# Editing a nanobody against an Icd-like protein from Pantoea

Target, the host cell division inhibitor Icd-like protein from Pantoea (possibly a single domain of it): MKIQYIATSTEGTLHIKSCVLRAFIHERVVRAALMAAPDARVTHTGTFVIHTRISGDPAQILAATRAARREEEE

Starting nanobody, numbered sequentially along the chain: QVQLQESGGGLVQAGGSLRLSCAASGQHFDRYDIGWFRQAPGKEREFVALITALFGSTYYADSVQGRFTISRDNAETTVYLQMNSLKPEDTAVYYCAATQRYARYSEEDYDYWGQGTQVTVSS

Backbone model:
Amino acid sequence: MKIQYIATSTEGTLHIKSCVLRAFIHERVVRAALMAAPDARVTHTGTFVIHTRISGDPAQILAATRAARREEEE
Amino acid sequence: QVQLQESGGGLVQAGGSLRLSCAASGQHFDRYDIGWFRQAPGKEREFVALITALFGSTYYADSVQGRFTISRDNAETTVYLQMNSLKPEDTAVYYCAATQRYARYSEEDYDYWGQGTQVTVSS
């Protein structure tokens, strides 16, 4: 699983990428991130590599990134 | 927030089948796990099945595994519980519930609840 945080002064984006064979872990991590970013926009793409993009307010997306990385370690 | 309404309950003979529906309204249905719980008279409410929000992974109580099938239709914002090979011990009020938490089996982890639908299985 690869977790990347990218931000400008006005927008944060969290990228979460997983092999499709890890779909359960991917969903668990994405759901943890979304609880920390209630106003975020979310898109999912890909078939064999699942790419979730979570974007919005930089402070919320930073909190979502921390939640995602914490959930990945479990 | 979501509001949930169950339908499809009724009286059925043992060995029969029934399909319950859980219609959701409100925002962000695609962020909620949906679970089915049931409560027989004089018993505690128990977990039956759940389906996850993103990839639709399914989990079942041992007592219904292989007989019940949960599915979801995000376009209709509805979750279904197909109940096959019904037994008298399946008689209960069935509730659907929603949570933003991932894959939870305990009723205290679910924030939104329907009013319930009665399922009665006769011998």

All structures and binding changes below were predicted computationally, and none was measured.

## Round 1: S57F

Binder Ser57, in CDR2, lay against Phe24 on a target helix. The predicted grip of the S57F variant on the target tightened, and it became the baseline, the best design so far. Phe57 reached both Ala23 and Phe24 of the target, probably covering this nonpolar patch better than a small, polar serine could.

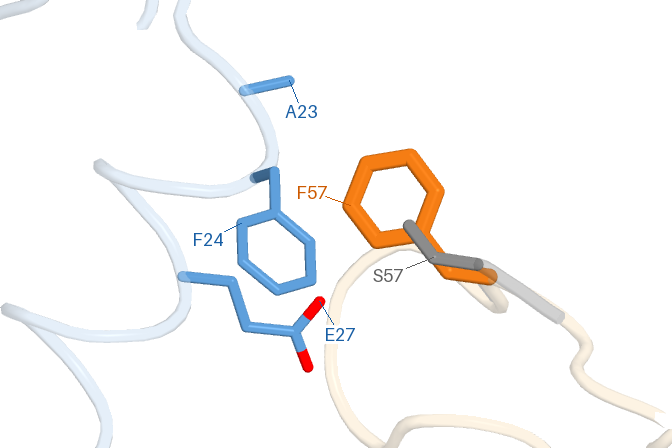
S57F near target Ala23, Phe24 and Glu27, with the old side chain gray, the new one orange and target residues blue. In every panel, a dashed line is a polar contact in that particular model; only those that persist from model to model count as bonds in the text.

## Round 2: L54Q+F55T+R101Y

In CDR2, Leu54 touched target Glu27 and His44, while Phe55 met target Ala23, His26, Glu27 and Ile50. Both hydrogen-bonded to Glu27 through their backbones, as CDR3 Arg101 did to target Arg31. Relative to the baseline, L54Q+F55T+R101Y sharply lowered predicted affinity and was discarded. No reliable binding pose emerged. Making two hydrophobic residues polar was a plausible cause, although the edits were not separated.

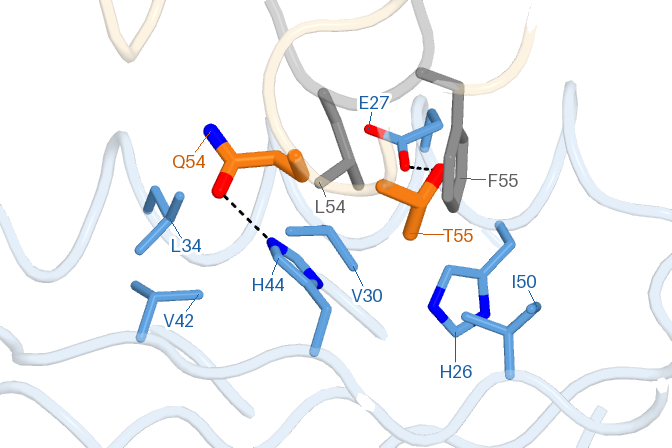
L54Q+F55T with target His26, Glu27, Val30, Leu34, Val42, His44 and Ile50.

## Round 3: R101G

Binder Arg101 held target Arg31 through a backbone hydrogen bond. Here R101G greatly lowered predicted binding, and arginine stayed. The complex could not be modelled with confidence. Glycine can make the same bond, so its flexibility may instead have unsettled the shape of CDR3.

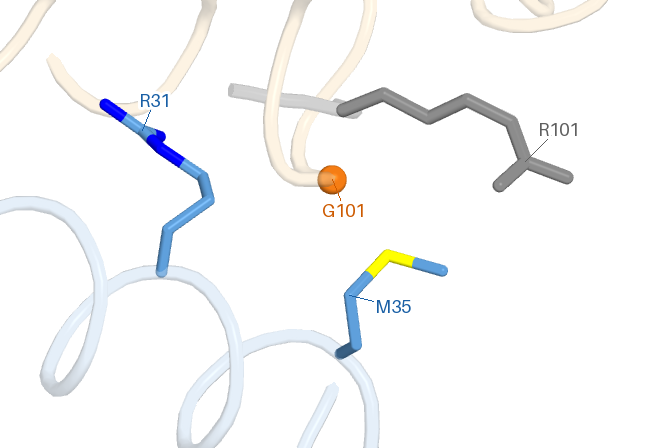
R101G beside target Arg31 and Met35.

## Round 4: Y102L

CDR3 Tyr102 hydrogen-bonded to the backbone of target Phe24 and lay along target Glu27, Arg28 and Arg31. Against the baseline, Y102L was predicted to leave a much poorer binder and was rejected. Its placement on the target was uncertain. Leucine lacks both the hydroxyl and the flat ring, which probably anchored tyrosine to this helix.

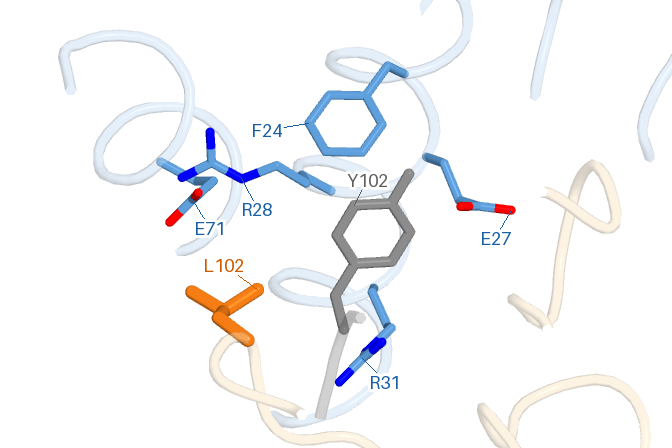
Y102L among target Phe24, Glu27, Arg28, Arg31 and Glu71.

## Round 5: L54F+F57T+Q100L

Binder Leu54 touched target Glu27 and His44, Phe57 covered target Ala23 and Phe24, and the backbone of CDR3 Gln100 bonded to target Arg31. The modelled grip of L54F+F57T+Q100L loosened, so the baseline stood.

Phe54 added contacts with target Val30, Arg31, Leu34 and Val42, and Leu100 reached target Met35. However, Thr57 made no lasting contact, and binder Arg31 left target Leu34. Uncovering the Phe24 patch may have outweighed the additions.

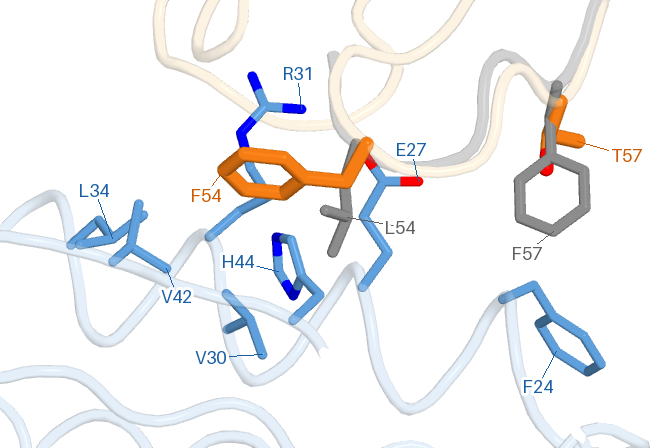
L54F+F57T with target Phe24, Glu27, Val30, Arg31, Leu34, Val42 and His44.

## Round 6: F57N+Q100L+Y105R

Binder Phe57 rested on target Ala23 and Phe24, Gln100 bonded to target Arg31, and CDR3 Tyr105 had no consistent contact. Compared with the baseline, F57N+Q100L+Y105R lowered predicted affinity steeply and was dropped. No dependable pose was found. Losing the ring at 57 may have contributed, but the other edits could not be excluded.

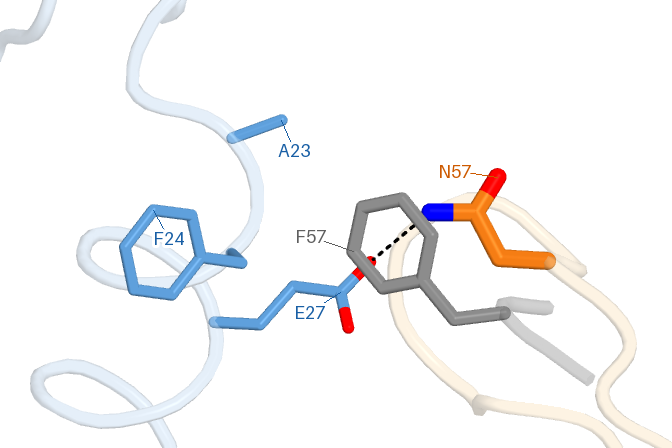
F57N near target Ala23, Phe24 and Glu27.

## Round 7: G56Q+Y59F

In CDR2, Gly56 only grazed target Glu27, and Tyr59 only grazed target Phe24. Here G56Q+Y59F raised predicted binding, and both edits entered the baseline.

Gln56 remained peripheral, whereas Phe59 settled against target Phe24, and binder Gln100 gained contact with target Met35. Removing the hydroxyl may have suited the nonpolar patch, though neither edit was tested alone.

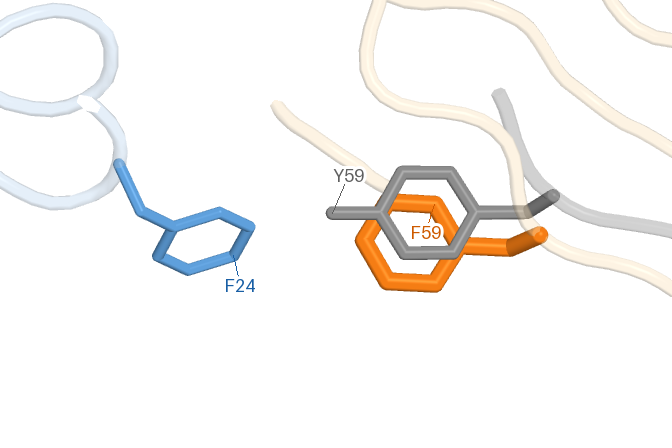
Y59F beside target Phe24.

## Round 8: F57S

Binder Phe57 still covered target Ala23 and Phe24. Against the baseline, the reversion F57S was predicted to give a poorer binder, so phenylalanine was retained.

Ser57 scarcely reached target Phe24. Binder Phe59 and Tyr102 also lost contact with it, including the tyrosine's hydrogen bond, although binder Ala53 now met target Arg31. Phe57 therefore seemed to support a cluster of rings around Phe24.

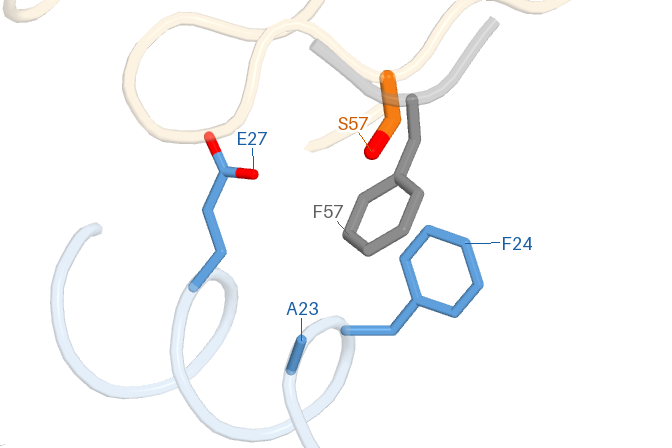
F57S near target Ala23, Phe24 and Glu27.

## Round 9: L54F+Q100L

Binder Leu54 met target Glu27 and His44, while Gln100 bonded to target Arg31 and touched Met35. The computed grip of L54F+Q100L neither tightened nor loosened appreciably, and the pair was not adopted.

Phe54 again spread across the target's helix and strand residues. Leu100 kept its backbone bond but lost Met35, binder Arg31 lost target Leu34, and binder Phe55 lost target Ala23. Gains and losses apparently cancelled.

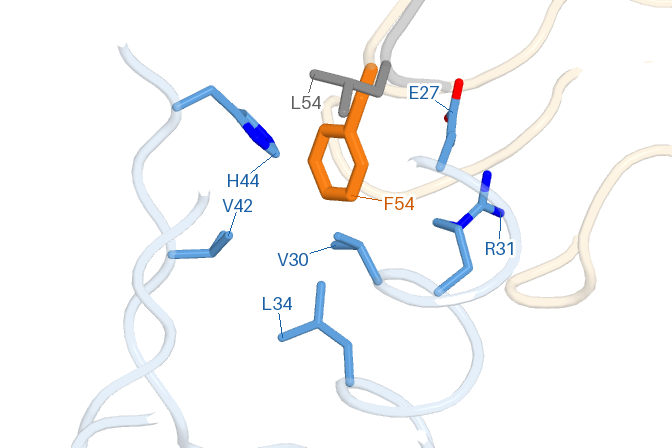
L54F with target Glu27, Val30, Arg31, Leu34, Val42 and His44.

## Round 10: L54F+Y105R+S106D

Binder Leu54 contacted target Glu27 and His44, whereas CDR3 Tyr105 and Ser106 had no regular partners. L54F+Y105R+S106D kept predicted affinity near that of the baseline, which remained in place.

Phe54 made its broader contacts, binder Gln100 lost target Met35, and neither new charge engaged the target. A larger contact area at 54 did not seem sufficient for a gain.

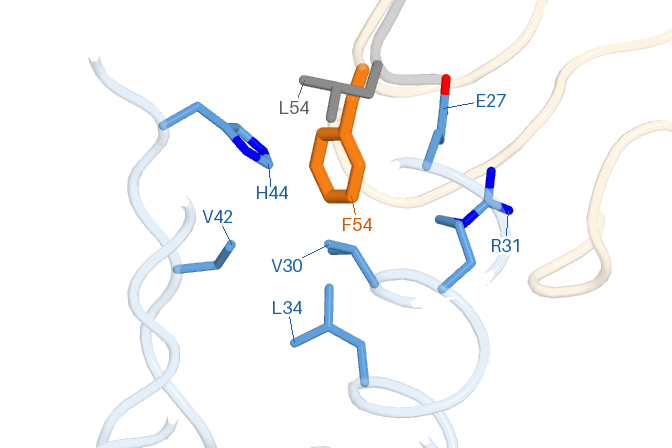
L54F against target Glu27, Val30, Arg31, Leu34, Val42 and His44.

## Round 11: R101Y

Binder Arg101 contributed a backbone hydrogen bond to target Arg31. Here R101Y kept predicted binding roughly steady and was not carried forward.

Tyr101 preserved the bond and added contact with target Met35. Together with the glycine result, this suggested that the position needed a side chain to steady the backbone, but no positive charge. It also pointed to the CDR2 edits as the likelier problem in round 2.

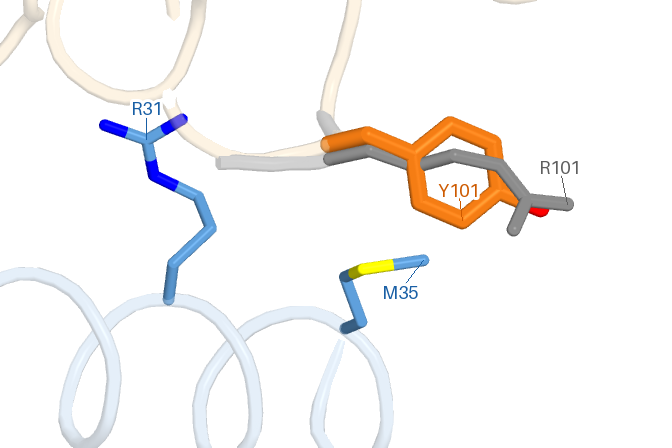
R101Y beside target Arg31 and Met35.

## Round 12: R31E+D33E+A103L

In CDR1, binder Arg31 hydrogen-bonded to target Arg31 and to the backbones of target Pro38 and Ala40, and touched Leu34. Binder Asp33 formed a salt bridge with target Arg31 despite lying near the like-charged Glu27. CDR3 Ala103 brushed target Phe24. Against the baseline, R31E+D33E+A103L was predicted to leave a far poorer binder and was set aside.

Leu103 leaned on target Phe24, but Glu31 kept only its backbone bond and Glu33 disengaged. Binder Gln100 lost target Met35, and Arg101 lost its hydrogen bond. The broken polar network was the likely cost; keeping a negative charge at 33 had not preserved the salt bridge.

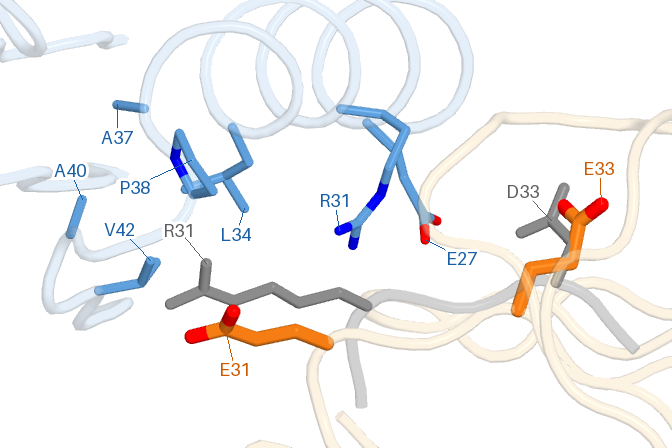
R31E+D33E with target Glu27, Arg31, Leu34, Pro38 and Ala40.

## Round 13: D33L

Binder Asp33 paired with target Arg31, close to target Glu27. The predicted grip of the D33L variant loosened greatly, so aspartate stayed.

Leu33 touched target Arg31 but could not pair with its charge. Binder Arg31 and Tyr102 each lost a hydrogen bond, while Arg101 gained contact with target Met35. The salt bridge evidently mattered more than relief of any repulsion from Glu27.

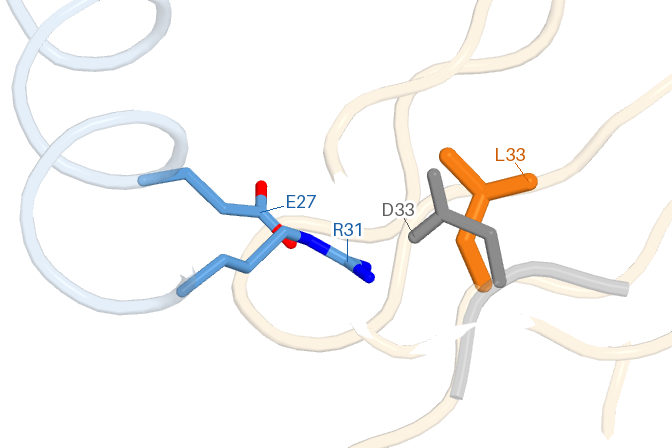
D33L near target Glu27 and Arg31.

## Round 14: H28N+L54F+Q100L

CDR1 His28 skimmed target Pro38, binder Leu54 met target Glu27 and His44, and Gln100 contacted target Arg31 and Met35. Relative to the baseline, H28N+L54F+Q100L raised predicted affinity, and all three edits were carried forward.

Phe54 made its wider contacts, binder Phe55 traded target Ala23 for His44, and Leu100 kept only its backbone bond. Binder Arg31 released target Leu34 and Pro38. Only H28N distinguished this variant from that of round 9, so it appeared to tip the balance in this combination. Asn28 had no steady partner, and the contacts did not explain the gain.

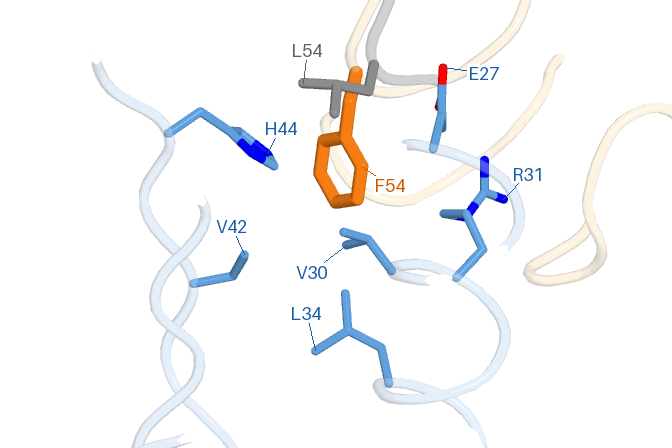
L54F among target Glu27, Val30, Arg31, Leu34, Val42 and His44.

## Round 15: Y32R+D33N

CDR1 Tyr32 lightly touched target Arg31, with which binder Asp33 formed its salt bridge. Here Y32R+D33N lowered predicted binding severely, and the baseline was kept. The model found no convincing pose. Adding a positive charge and removing a negative one probably made CDR1 a poor partner for the target's arginine.

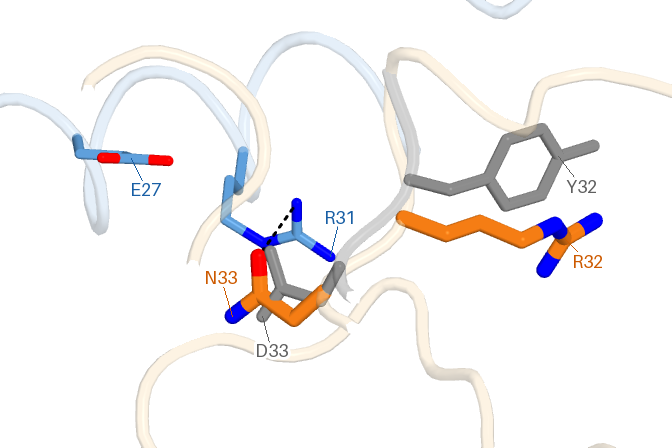
Y32R+D33N near target Glu27 and Arg31.

## Round 16: D33L+F57Q+F59V

Binder Asp33 paired with target Arg31, Phe57 covered target Ala23 and Phe24, and Phe59 adjoined Phe24. Against the baseline, D33L+F57Q+F59V was predicted to give a much poorer binder and was rejected.

Gln57 and Val59 kept those contacts, and Gln57 added a hydrogen bond to the backbone of target Phe24. However, the salt bridge disappeared, binder Thr52 and Phe55 lost their hydrogen bonds to target Glu27, and binder Phe54 left target Val42. D33L had been costly alone and may have explained much of the decline.

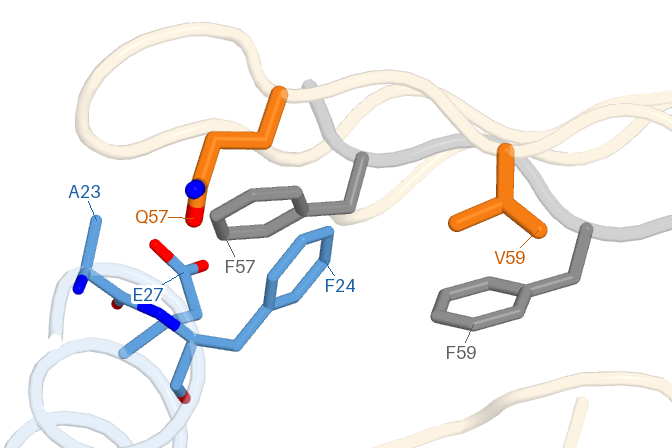
F57Q+F59V with target Ala23, Phe24 and Glu27.

## Round 17: Y32W+A53L+R101L

Binder Tyr32 grazed target Arg31, while the backbones of CDR2 Ala53 and CDR3 Arg101 bonded to target Glu27 and Arg31, respectively. The modelled grip of Y32W+A53L+R101L loosened drastically, leaving the baseline unchanged. No trustworthy complex was obtained. Extra bulk at 32 or 53 may have crowded the interface, but no single edit could be blamed.

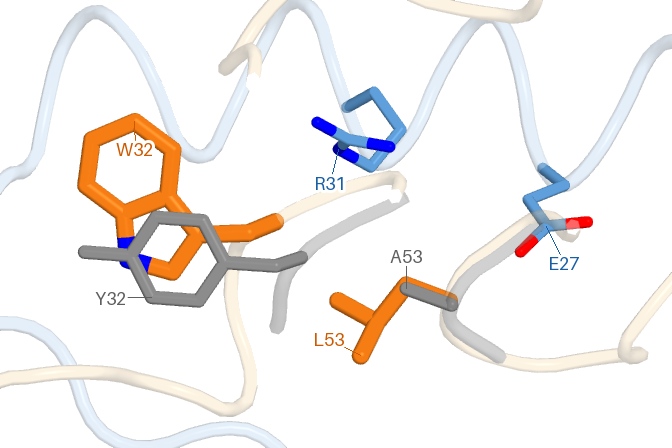
Y32W+A53L near target Glu27 and Arg31.

## Round 18: Y32N

Binder Tyr32 made only glancing contact with target Arg31. Compared with the baseline, Y32N lowered predicted affinity by a large margin and was discarded.

Asn32 made similarly slight contact, and the backbone of binder Thr99 bonded to target Arg31. Yet binder Phe54 lost target Val42, and Tyr102 lost both its hydrogen bond and its contact with target Glu27. Tyr32 may have helped position the binding loops from within the nanobody.

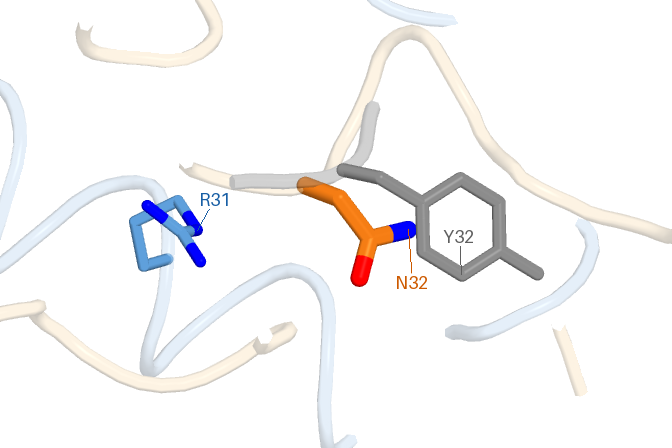
Y32N beside target Arg31.

## The final design

The best design came from round 14 and carried H28N+L54F+G56Q+S57F+Y59F+Q100L. It was predicted to bind far better than the starting nanobody, with a confidently modelled interface.

Final sequence: QVQLQESGGGLVQAGGSLRLSCAASGQNFDRYDIGWFRQAPGKEREFVALITAFFQFTFYADSVQGRFTISRDNAETTVYLQMNSLKPEDTAVYYCAATLRYARYSEEDYDYWGQGTQVTVSS

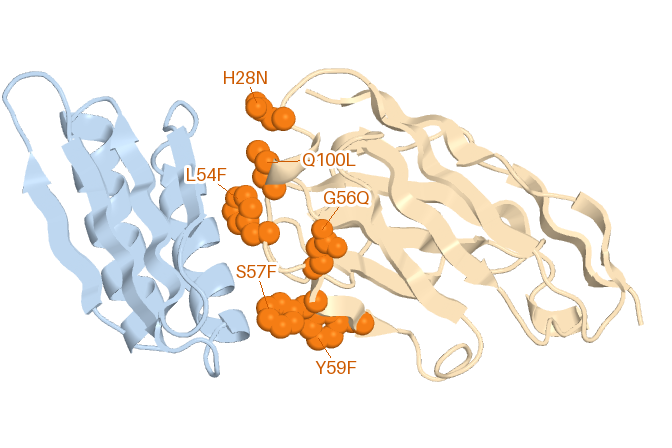
The final complex, with the target pale blue, the binder pale orange and side chains that differ from the start shown as orange spheres.

## What the target wanted from a binder

The predictions favored a polar network around target Glu27 and Arg31. Binder Thr52 and the backbone at 53 to 55 bonded to Glu27. Target Arg31 took a salt bridge from binder Asp33 and backbone bonds from binder positions 31, 100 and 101. At 101, arginine and tyrosine served about equally.

Around this network, the predictions favored aromatic side chains. Binder Phe57, Phe59 and Tyr102 gathered at target Phe24, with the clearest evidence for Phe57 and Tyr102. Binder Phe54 and Phe55 covered the surface between the target's helix and strands, although Phe54 accompanied a gain only alongside Asn28 and Leu100.

The changes to avoid were replacing binder Asp33 or Tyr32, placing glycine at 101, and removing the ring at 57 or 102. Polar residues at 54 and 55 and charge reversal at binder position 31 also fared poorly, though only combinations were tested. Added contacts did not compensate in the predictions when the polar network was disrupted.